# Substitutions in a minibinder against a Telluribacter response regulator

The target is a response regulator from Telluribacter, or possibly one domain of it.

Target sequence: MIKNLLIIDDDPHSVELTEHVVRDYQFAEKIKVLANGREGLSYFNLLATEPNVPAPELVILDLYMPIMNGWEFLDAFSIRYRDRFPQTCFCLLSASKSPEDKLKSLSYSCVIYLINKPIAARHLGFLEKFLQSRSQLFLNTGEKWE

Starting binder: MENFEERFREIVRKMEEKSKRLEERGEEMSEEFDEALFMYRFYAEDGAGESPFDKEGEELLDKLYRLLAQ

Here is the predicted structure of the unmutated complex.
């Protein structure tokens, strides 16, 4: 179970479904919801200035939002906040599984997966496996092996 | 040990080619492939190739090539 999950998605029905699946799986202790990429950037600005507020371990980010879409948010996050929040990972939500979206998502080191909506328990299973492998890999590469 | 970055680029190229052919048939790459691809990218980007990760990386690589051949 991760401690802090952030959901950035403008669609209340999508948010309701995502929250339900996350809670039923017991995937996260705390869930925060923001409605667009601009709110997402404002939140990370707050986190950067308030070191006692914990950063999310995972962000579930919808790609298609008004005001600032998920790609625009990822570009800004990668430039402004990635070095400050190296433990924050992203899972992208897409309405369609296009090869172009997949290729683009692979160019962001902070993105660990891309899901076609709707999110389901099997997707949380993979995300959990990925996050565990990332912790294991980080531990192993941080030690010298003789 | 082989360079994970070079192998990852080759896999992505083969995926692009296969995705075009699948799209012509109204099909797409499987979730199993996508899961392996994103996990393998993680090992490739972190410079994995040291002993503790070689087995996991090789298993993912074998899976990716098998799924590309289907």
């Amino acid at each position: 179970m991760i401690k802090n999950l952030l959901i950035i998605d403008d669609d209340p029905h999508s948010v309701e479904l995502t929250e339900h699946v996350v809670r039923d799986y017991q995937f996260a202790e705390k869930i925060k919801v923001l409605a667009n990429g601009r709110e997402g950037l404002s939140y990370f600005n707050l986190l950067a200035t308030e070191p006692n507020v914990p950063a999310p371990e995972l962000v579930i980010l919808d790609l298609y939002m008004p005001i600032m879409n998920g790609w625009e948010f990822l570009d800004a996050f990668s430039i402004r906040y990635r070095d400050r929040f190296p433990q924050t990972c992203f899972c992208l939500l897409s309405a369609s599984k296009s090869p172009e979206d997949k290729l683009k998502s692979l160019s962001y080191s902070c993105v660990i997966y891309l899901i076609n909506k709707p999110i389901a328990a099997r997707h949380l299973g993979f995300l959990e496996k990925f996050l565990q492998s990332r912790s294991q890999l980080f531990l192993n590469t941080g030690e010298k092996w003789e | 040990m082989e360079n994970f970055e070079e192998r990852f680029r080759e896999i992505v190229r083969k995926m692009e080619e296969k995705s075009k052919r699948l799209e012509e048939r109204g099909e797409e790459m499987s979730e199993e492939f996508d899961e392996a691809l994103f996990m393998y990218r993680f090992y490739a980007e972190d410079g994995a190739g040291e002993s503790p990760f070689d087995k996991e990386g090789e298993e993912l690589l074998d899976k990716l090539y098998r799924l590309l051949a289907q």

All structures here are computed, and every verdict on binding comes from a predicted interface rather than a measurement.

## Step 1

What does F42V+P52L do? The binder's Phe42 rests on the target's Phe130, Arg134 and Leu137, while Pro52 has no steady partner.

The variant ranks far worse than the start and cannot be placed reliably on the target. Valine may be too small to cover this largely hydrophobic patch.

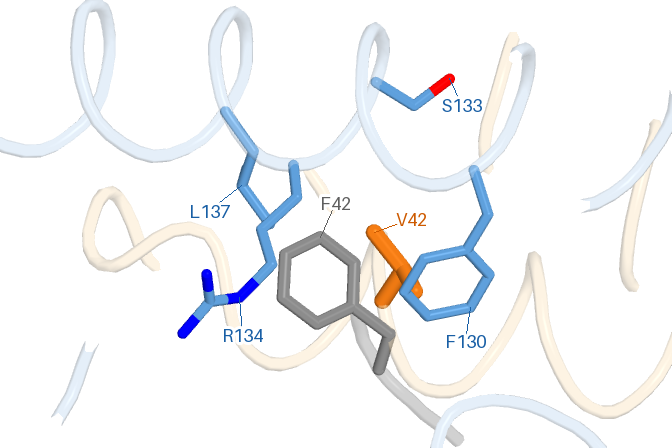
F42V overlaid on the earlier pose near Phe130, Arg134 and Leu137, with the old side chain gray, the new one orange and target residues blue. In every panel, a dashed line is a polar contact in that particular model; the discussion ignores those that don't recur across predictions.

## Step 2

How about F8L+E35D? Binder Phe8 touches target Leu106, and Glu35 lies against target Tyr113 and Phe126.

Predicted binding drops sharply, leaving no dependable pose. Both replacements are smaller, so lost reach could be responsible.

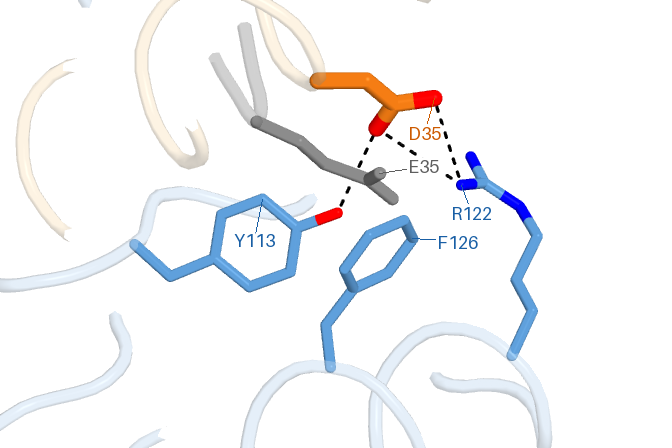
E35D with target Tyr113, Arg122 and Phe126.

## Step 3

Can E28L+E31Y improve matters? Binder Glu28 meets target Lys97, while Glu31 forms a salt bridge with target Arg122 and a hydrogen bond with His123.

The predicted effect is strongly negative, and the docking becomes uncertain. Removing acids that face basic residues probably costs electrostatic attraction.

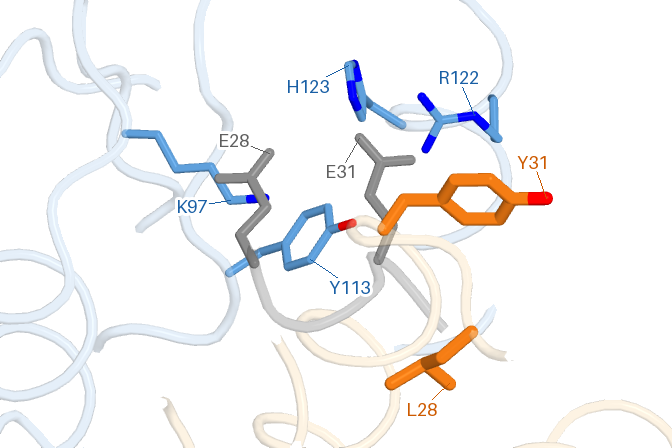
E28L+E31Y with target Lys97, Arg122 and His123.

## Step 4

What follows from K14L+E35Q? Binder Lys14 has no regular target contact, and Glu35 sits on the target's Tyr113 and Phe126.

This pair is predicted to boost binding and becomes the current lead. Gln35 keeps both partners, Leu14 stays off the interface, and binder Phe53 gains target Gln136. A neutral amide may suit the aromatic surface better than a charge, though Leu14 could contribute indirectly.

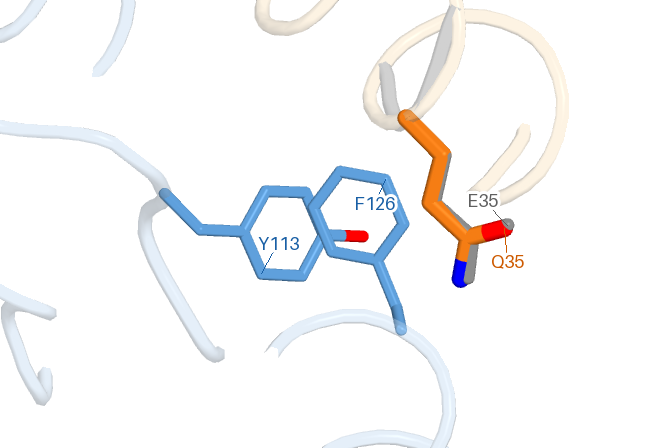
E35Q with target Tyr113 and Phe126.

## Step 5

Would amides serve in D34N+E50Q? Binder Asp34 touches target Tyr113 and forms a salt bridge with Lys102, whereas Glu50 has no consistent partner.

The design ranks far below the current lead, with no trustworthy placement. Asparagine resembles aspartate in shape but lacks its charge, making the salt bridge the likely loss.

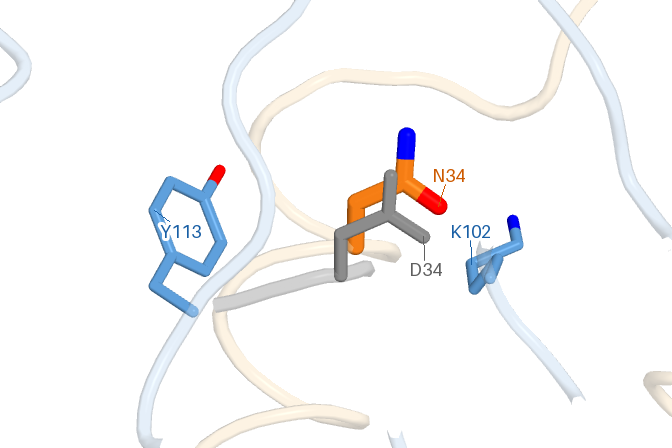
D34N overlaid on the earlier pose, with target Lys102 and Tyr113.

## Step 6

Where does L37K+R41Y take us? Binder Leu37 and Arg41 both contact target Leu106, and Arg41 hydrogen-bonds to the target backbone at Leu106, Tyr108 and Val111.

It is predicted to diminish binding greatly, and no convincing complex emerges. Tyrosine is unlikely to reproduce arginine's array of hydrogen bonds, and lysine brings charge to a hydrophobic contact.

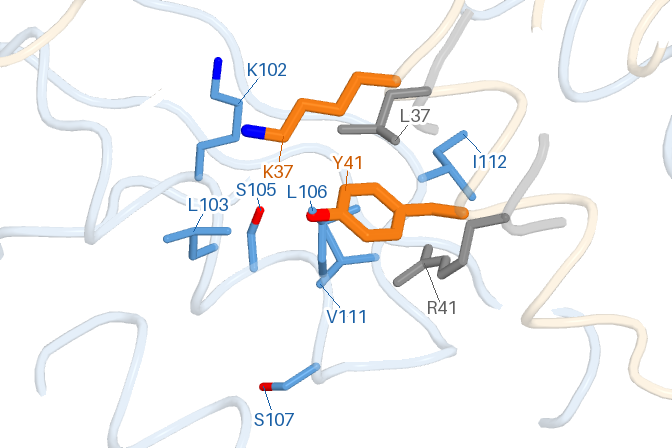
L37K+R41Y overlaid on the earlier pose, with target Ser105, Leu106 and Val111.

## Step 7

What happens with E23I+F53S? Binder Glu23 grazes target Pro99, and Phe53, in a loop, leans on target Gln136 and Leu137.

The ranking is far worse and the pose unreliable. Serine offers little nonpolar surface, so the missing ring is a plausible cause.

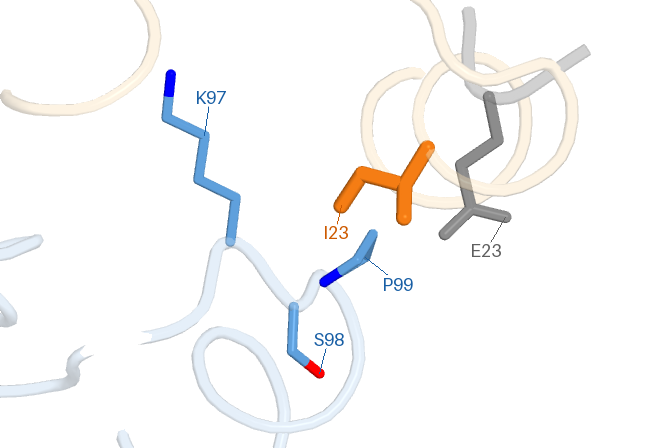
E23I overlaid on the earlier pose, with target Lys97, Ser98 and Pro99.

## Step 8

Does E45Q+G47M make a difference? Binder Glu45 and Gly47 only brush the target, at Ser109 and Leu137 respectively.

Predicted binding is essentially unchanged, so the current lead stays. Met47 settles against Leu137 and Gln45 finds no steady partner. An added contact need not bring a gain.

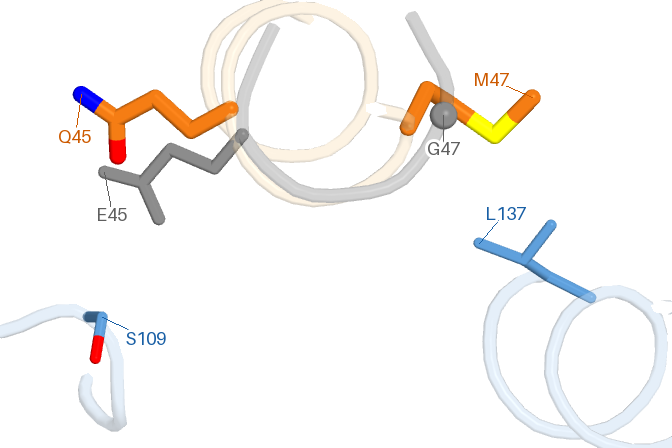
E45Q+G47M with target Ser109 and Leu137.

## Step 9

How does F42N+E50L fare? Binder Phe42 covers target Phe130, Arg134 and Leu137, while Glu50 lacks a lasting contact.

The variant is predicted to bind more weakly. Asn42 keeps Phe130 and hydrogen-bonds to the backbone of target Ile112, but gives up Arg134 and Leu137; Leu50 gains nothing. Binder Phe53 also loses its partners, and Arg41 its bond to target Tyr108. The new hydrogen bond apparently cannot replace the ring's coverage.

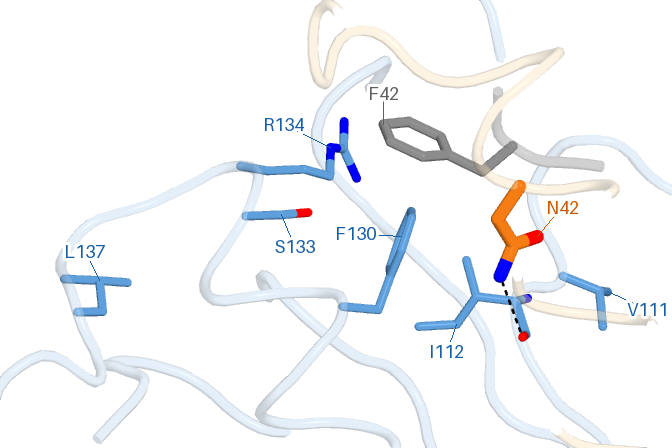
F42N with target Ile112, Phe130, Arg134 and Leu137.

## Step 10

What should we expect of M15K+F38Y? Binder Met15 lies on target Lys102 and Leu103, and Phe38 nestles among target Leu106, Ile112 and Tyr113.

The predicted effect is negative. Tyr38 retains those neighbors and adds a hydrogen bond to target Ser105, but Lys15 loses methionine's contacts. Lysine is the likelier culprit, perhaps repelled by Lys102.

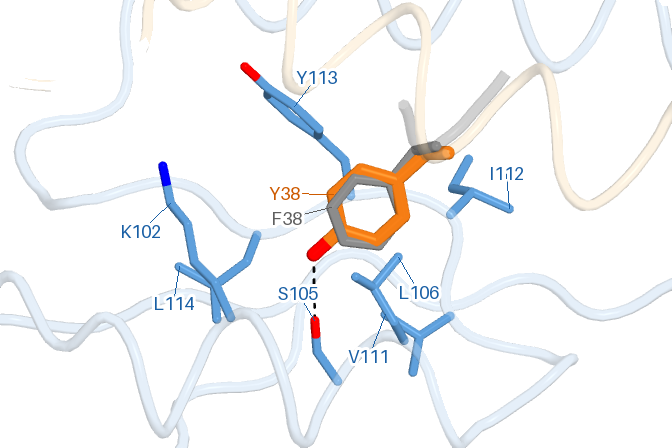
F38Y with target Ser105, Leu106, Ile112 and Tyr113.

## Step 11

And D34Y+L37Q? Binder Asp34 pairs with target Lys102 and touches Tyr113, while Leu37 meets target Leu106.

This ranks much worse, without a credible docking arrangement. Removing the charge at position 34 again accompanies a steep fall, although polar glutamine beside Leu106 could also be responsible.

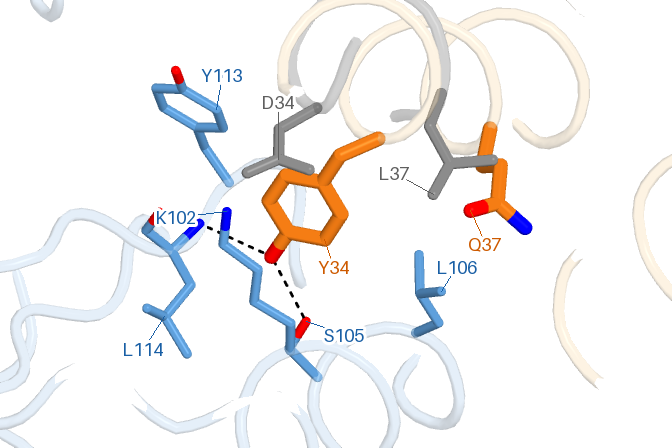
D34Y+L37Q with target Lys102, Leu106 and Tyr113.

## Step 12

What comes of E31Q+F53Y? Binder Glu31 makes a salt bridge with target Arg122, and Phe53 contacts target Gln136 and Leu137.

Binding is predicted to be far weaker. Gln31 merely skims target Tyr113, Arg122 and His123, while Tyr53 keeps only Leu137. Together with step 3, this suggests that position 31 needs its negative charge.

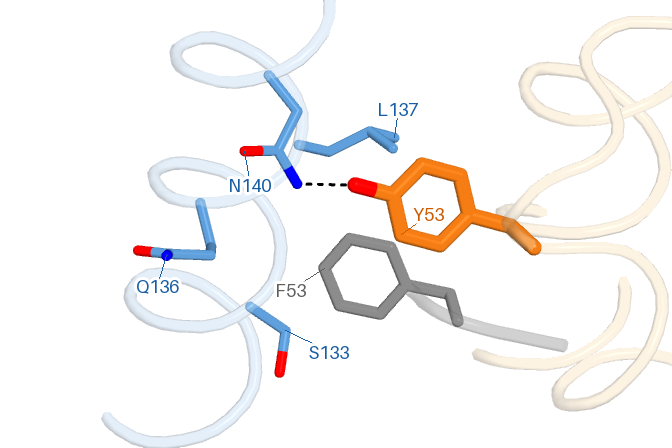
F53Y with target Ser133, Gln136, Leu137 and Asn140.

## Step 13

Which way does Q35E+E45D go? Binder Gln35 rests on target Tyr113 and Phe126, and Glu45 lightly touches target Ser109.

It ranks worse. Glu35 keeps the same neighbors and Asp45 has no stable contact. Target Lys97 swaps its salt bridge from binder Glu28 to Asp34, and binder Phe53 loses target Gln136. Since Leu14 is still present, this supports glutamine as the source of step 4's gain, though Asp45 clouds the comparison.

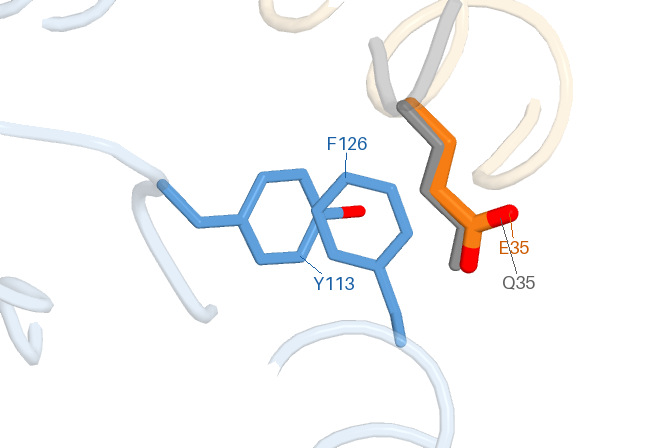
Q35E with target Tyr113 and Phe126.

## Step 14

Are hydrophobic side chains interchangeable in F8I+L37M? Binder Phe8 and Leu37 both touch target Leu106.

The pair is predicted to diminish binding severely, and the pose is left in doubt. Shape may matter as well as hydrophobicity here, or Phe8 may support the binder's own fold.

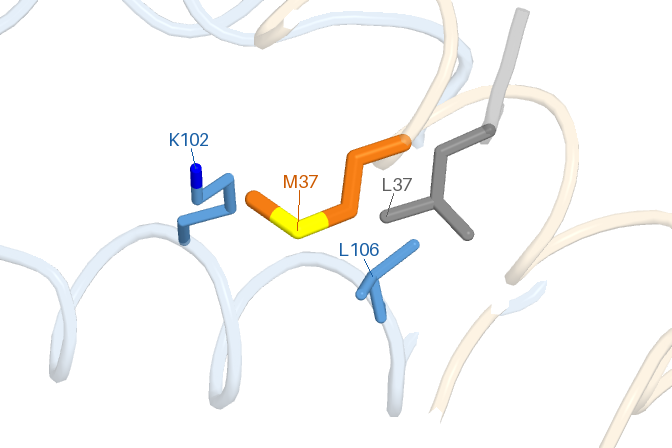
L37M overlaid on the earlier pose, with target Lys102 and Leu106.

## Step 15

What about S19D+D46Y? Binder Ser19 makes glancing contact with target Pro99, as Asp46 does with target Leu137.

The predicted effect is positive, making this the current lead. Asp19 sits against Pro99 and forms a salt bridge with target Lys102, while Tyr46 lies on Leu137. Binder Met15 loses target Leu103, and Asp34 fits less closely against Lys102. Both new side chains suit their neighbors, so either could explain the gain.

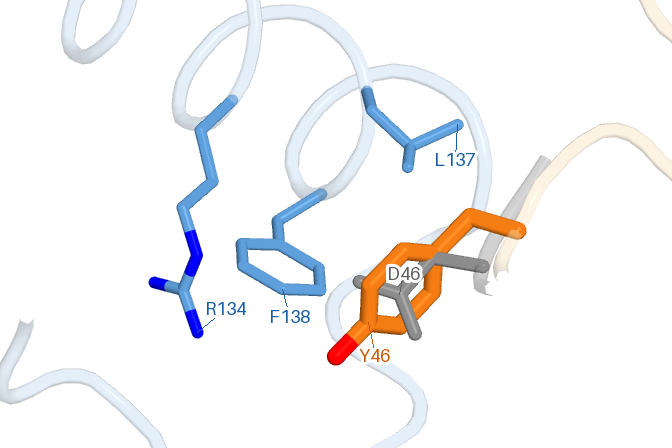
D46Y with target Arg134, Leu137 and Phe138.

## Step 16

What do the added hydroxyls of F8Y+F38Y bring? Binder Phe8 now only grazes target Leu106, while Phe38 sits among target Leu106, Ile112 and Tyr113.

This design is predicted to bind more tightly and takes over as the current lead. Tyr8 remains marginal, while Tyr38 keeps its neighbors and hydrogen-bonds to target Ser105. Binder Gln35 gains a hydrogen bond to Tyr113, though Met39 loses target Phe126 and Phe42 loses target Ser133. The new hydrogen bonds plausibly help, which would fit M15K causing the setback in step 10, but F38Y is never tried alone.

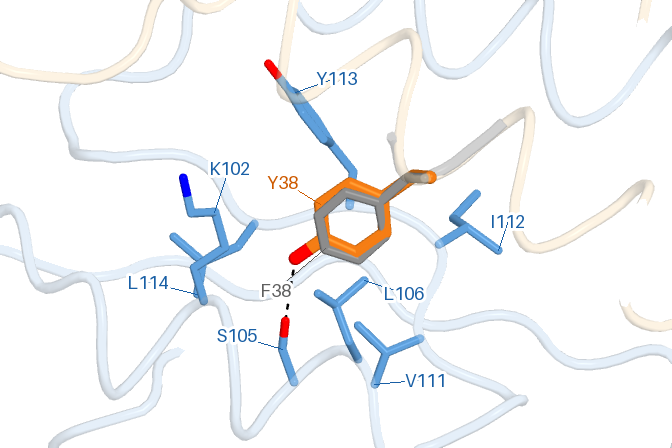
F38Y with target Ser105, Leu106, Ile112 and Tyr113.

## Step 17

Does P52K+L67I shift the prediction? Binder Pro52 now touches target Asn140, and Leu67, in the third helix, has no steady partner.

The ranking is about level, and neither substitution is kept. Lys52 trades Asn140 for a hydrogen bond to target Gln136, seemingly an even exchange, while Ile67 stays off the interface.

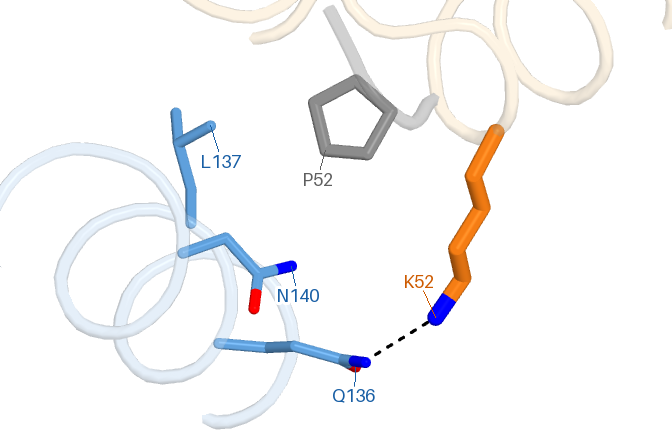
P52K with target Gln136, Leu137 and Asn140.

## Step 18

How will E16Q+E28R compare? Binder Glu16 lies against target Leu103, and Glu28 against target Lys97.

The predicted effect is neutral, so the current lead stands. Gln16 keeps Leu103, while Arg28 contacts Lys97 and Pro99 and hydrogen-bonds to the Lys97 backbone. Neither acid appears essential, which points toward position 31 in step 3.

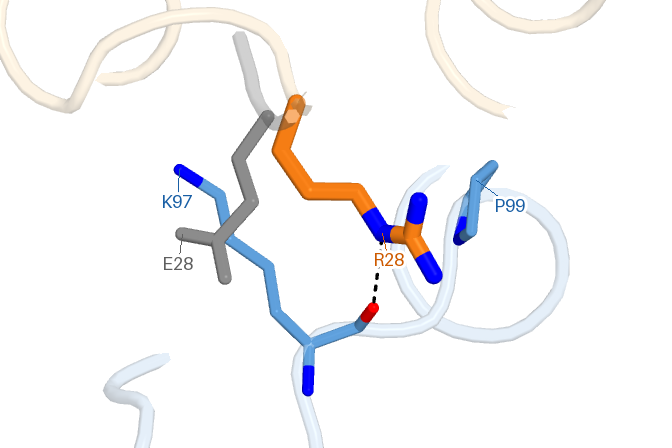
E28R with target Lys97 and Pro99.

## Step 19

Is there room for L37R+Y38W? Binder Leu37 touches target Leu106, and Tyr38 bonds to target Ser105 amid Leu106, Ile112 and Tyr113.

The variant ranks far worse, and its position on the target is unresolved. Tryptophan may crowd the site, and arginine may suit Leu106 poorly.

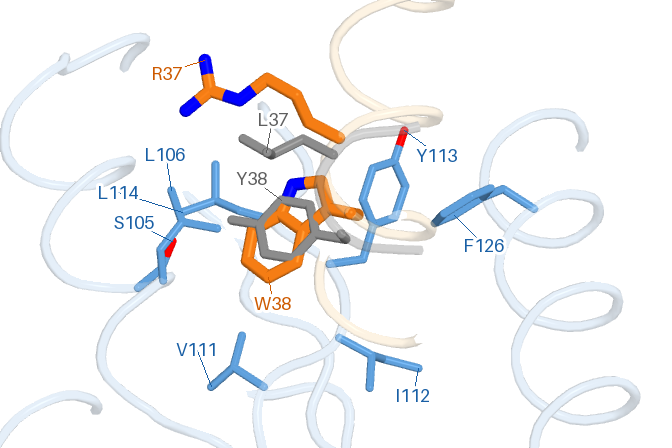
L37R+Y38W with target Ser105, Leu106, Ile112 and Tyr113.

## What the predictions favor

The best design comes from step 16 and carries F8Y+K14L+S19D+E35Q+F38Y+D46Y. It ranks far better than the start, and its interface is predicted with confidence.

Final binder: MENFEERYREIVRLMEEKDKRLEERGEEMSEEFDQALYMYRFYAEYGAGESPFDKEGEELLDKLYRLLAQ

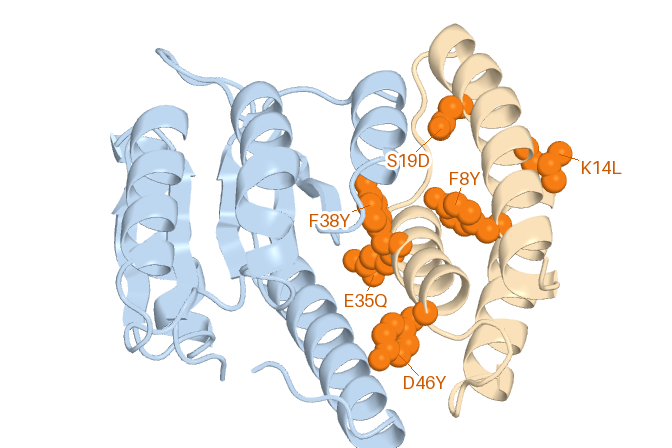
The final complex, with the target pale blue, the binder pale orange and side chains that differ from the start as orange spheres.

Because substitutions come in pairs, preferences at single positions are inferences. The predictions center on the binder's second helix, favoring Leu37 against target Leu106, Tyr38 within reach of target Ser105, and Arg41 bonded to the target backbone. Neutral Gln35 suits the target's Tyr113 and Phe126. Large rings at binder positions 42, 46 and 53 gather around target Leu137, with Phe42 also covering Phe130.

Acids are favored at binder positions 19 and 34, facing target Lys102, and at 31, facing target Arg122. In the first helix, the predictions also support methionine at 15 and an aromatic ring at 8.

They argue against neutralizing Glu31 or Asp34, shrinking Phe42 or Phe53, placing lysine at 15, or replacing Leu37, since every variant that does so ranks worse.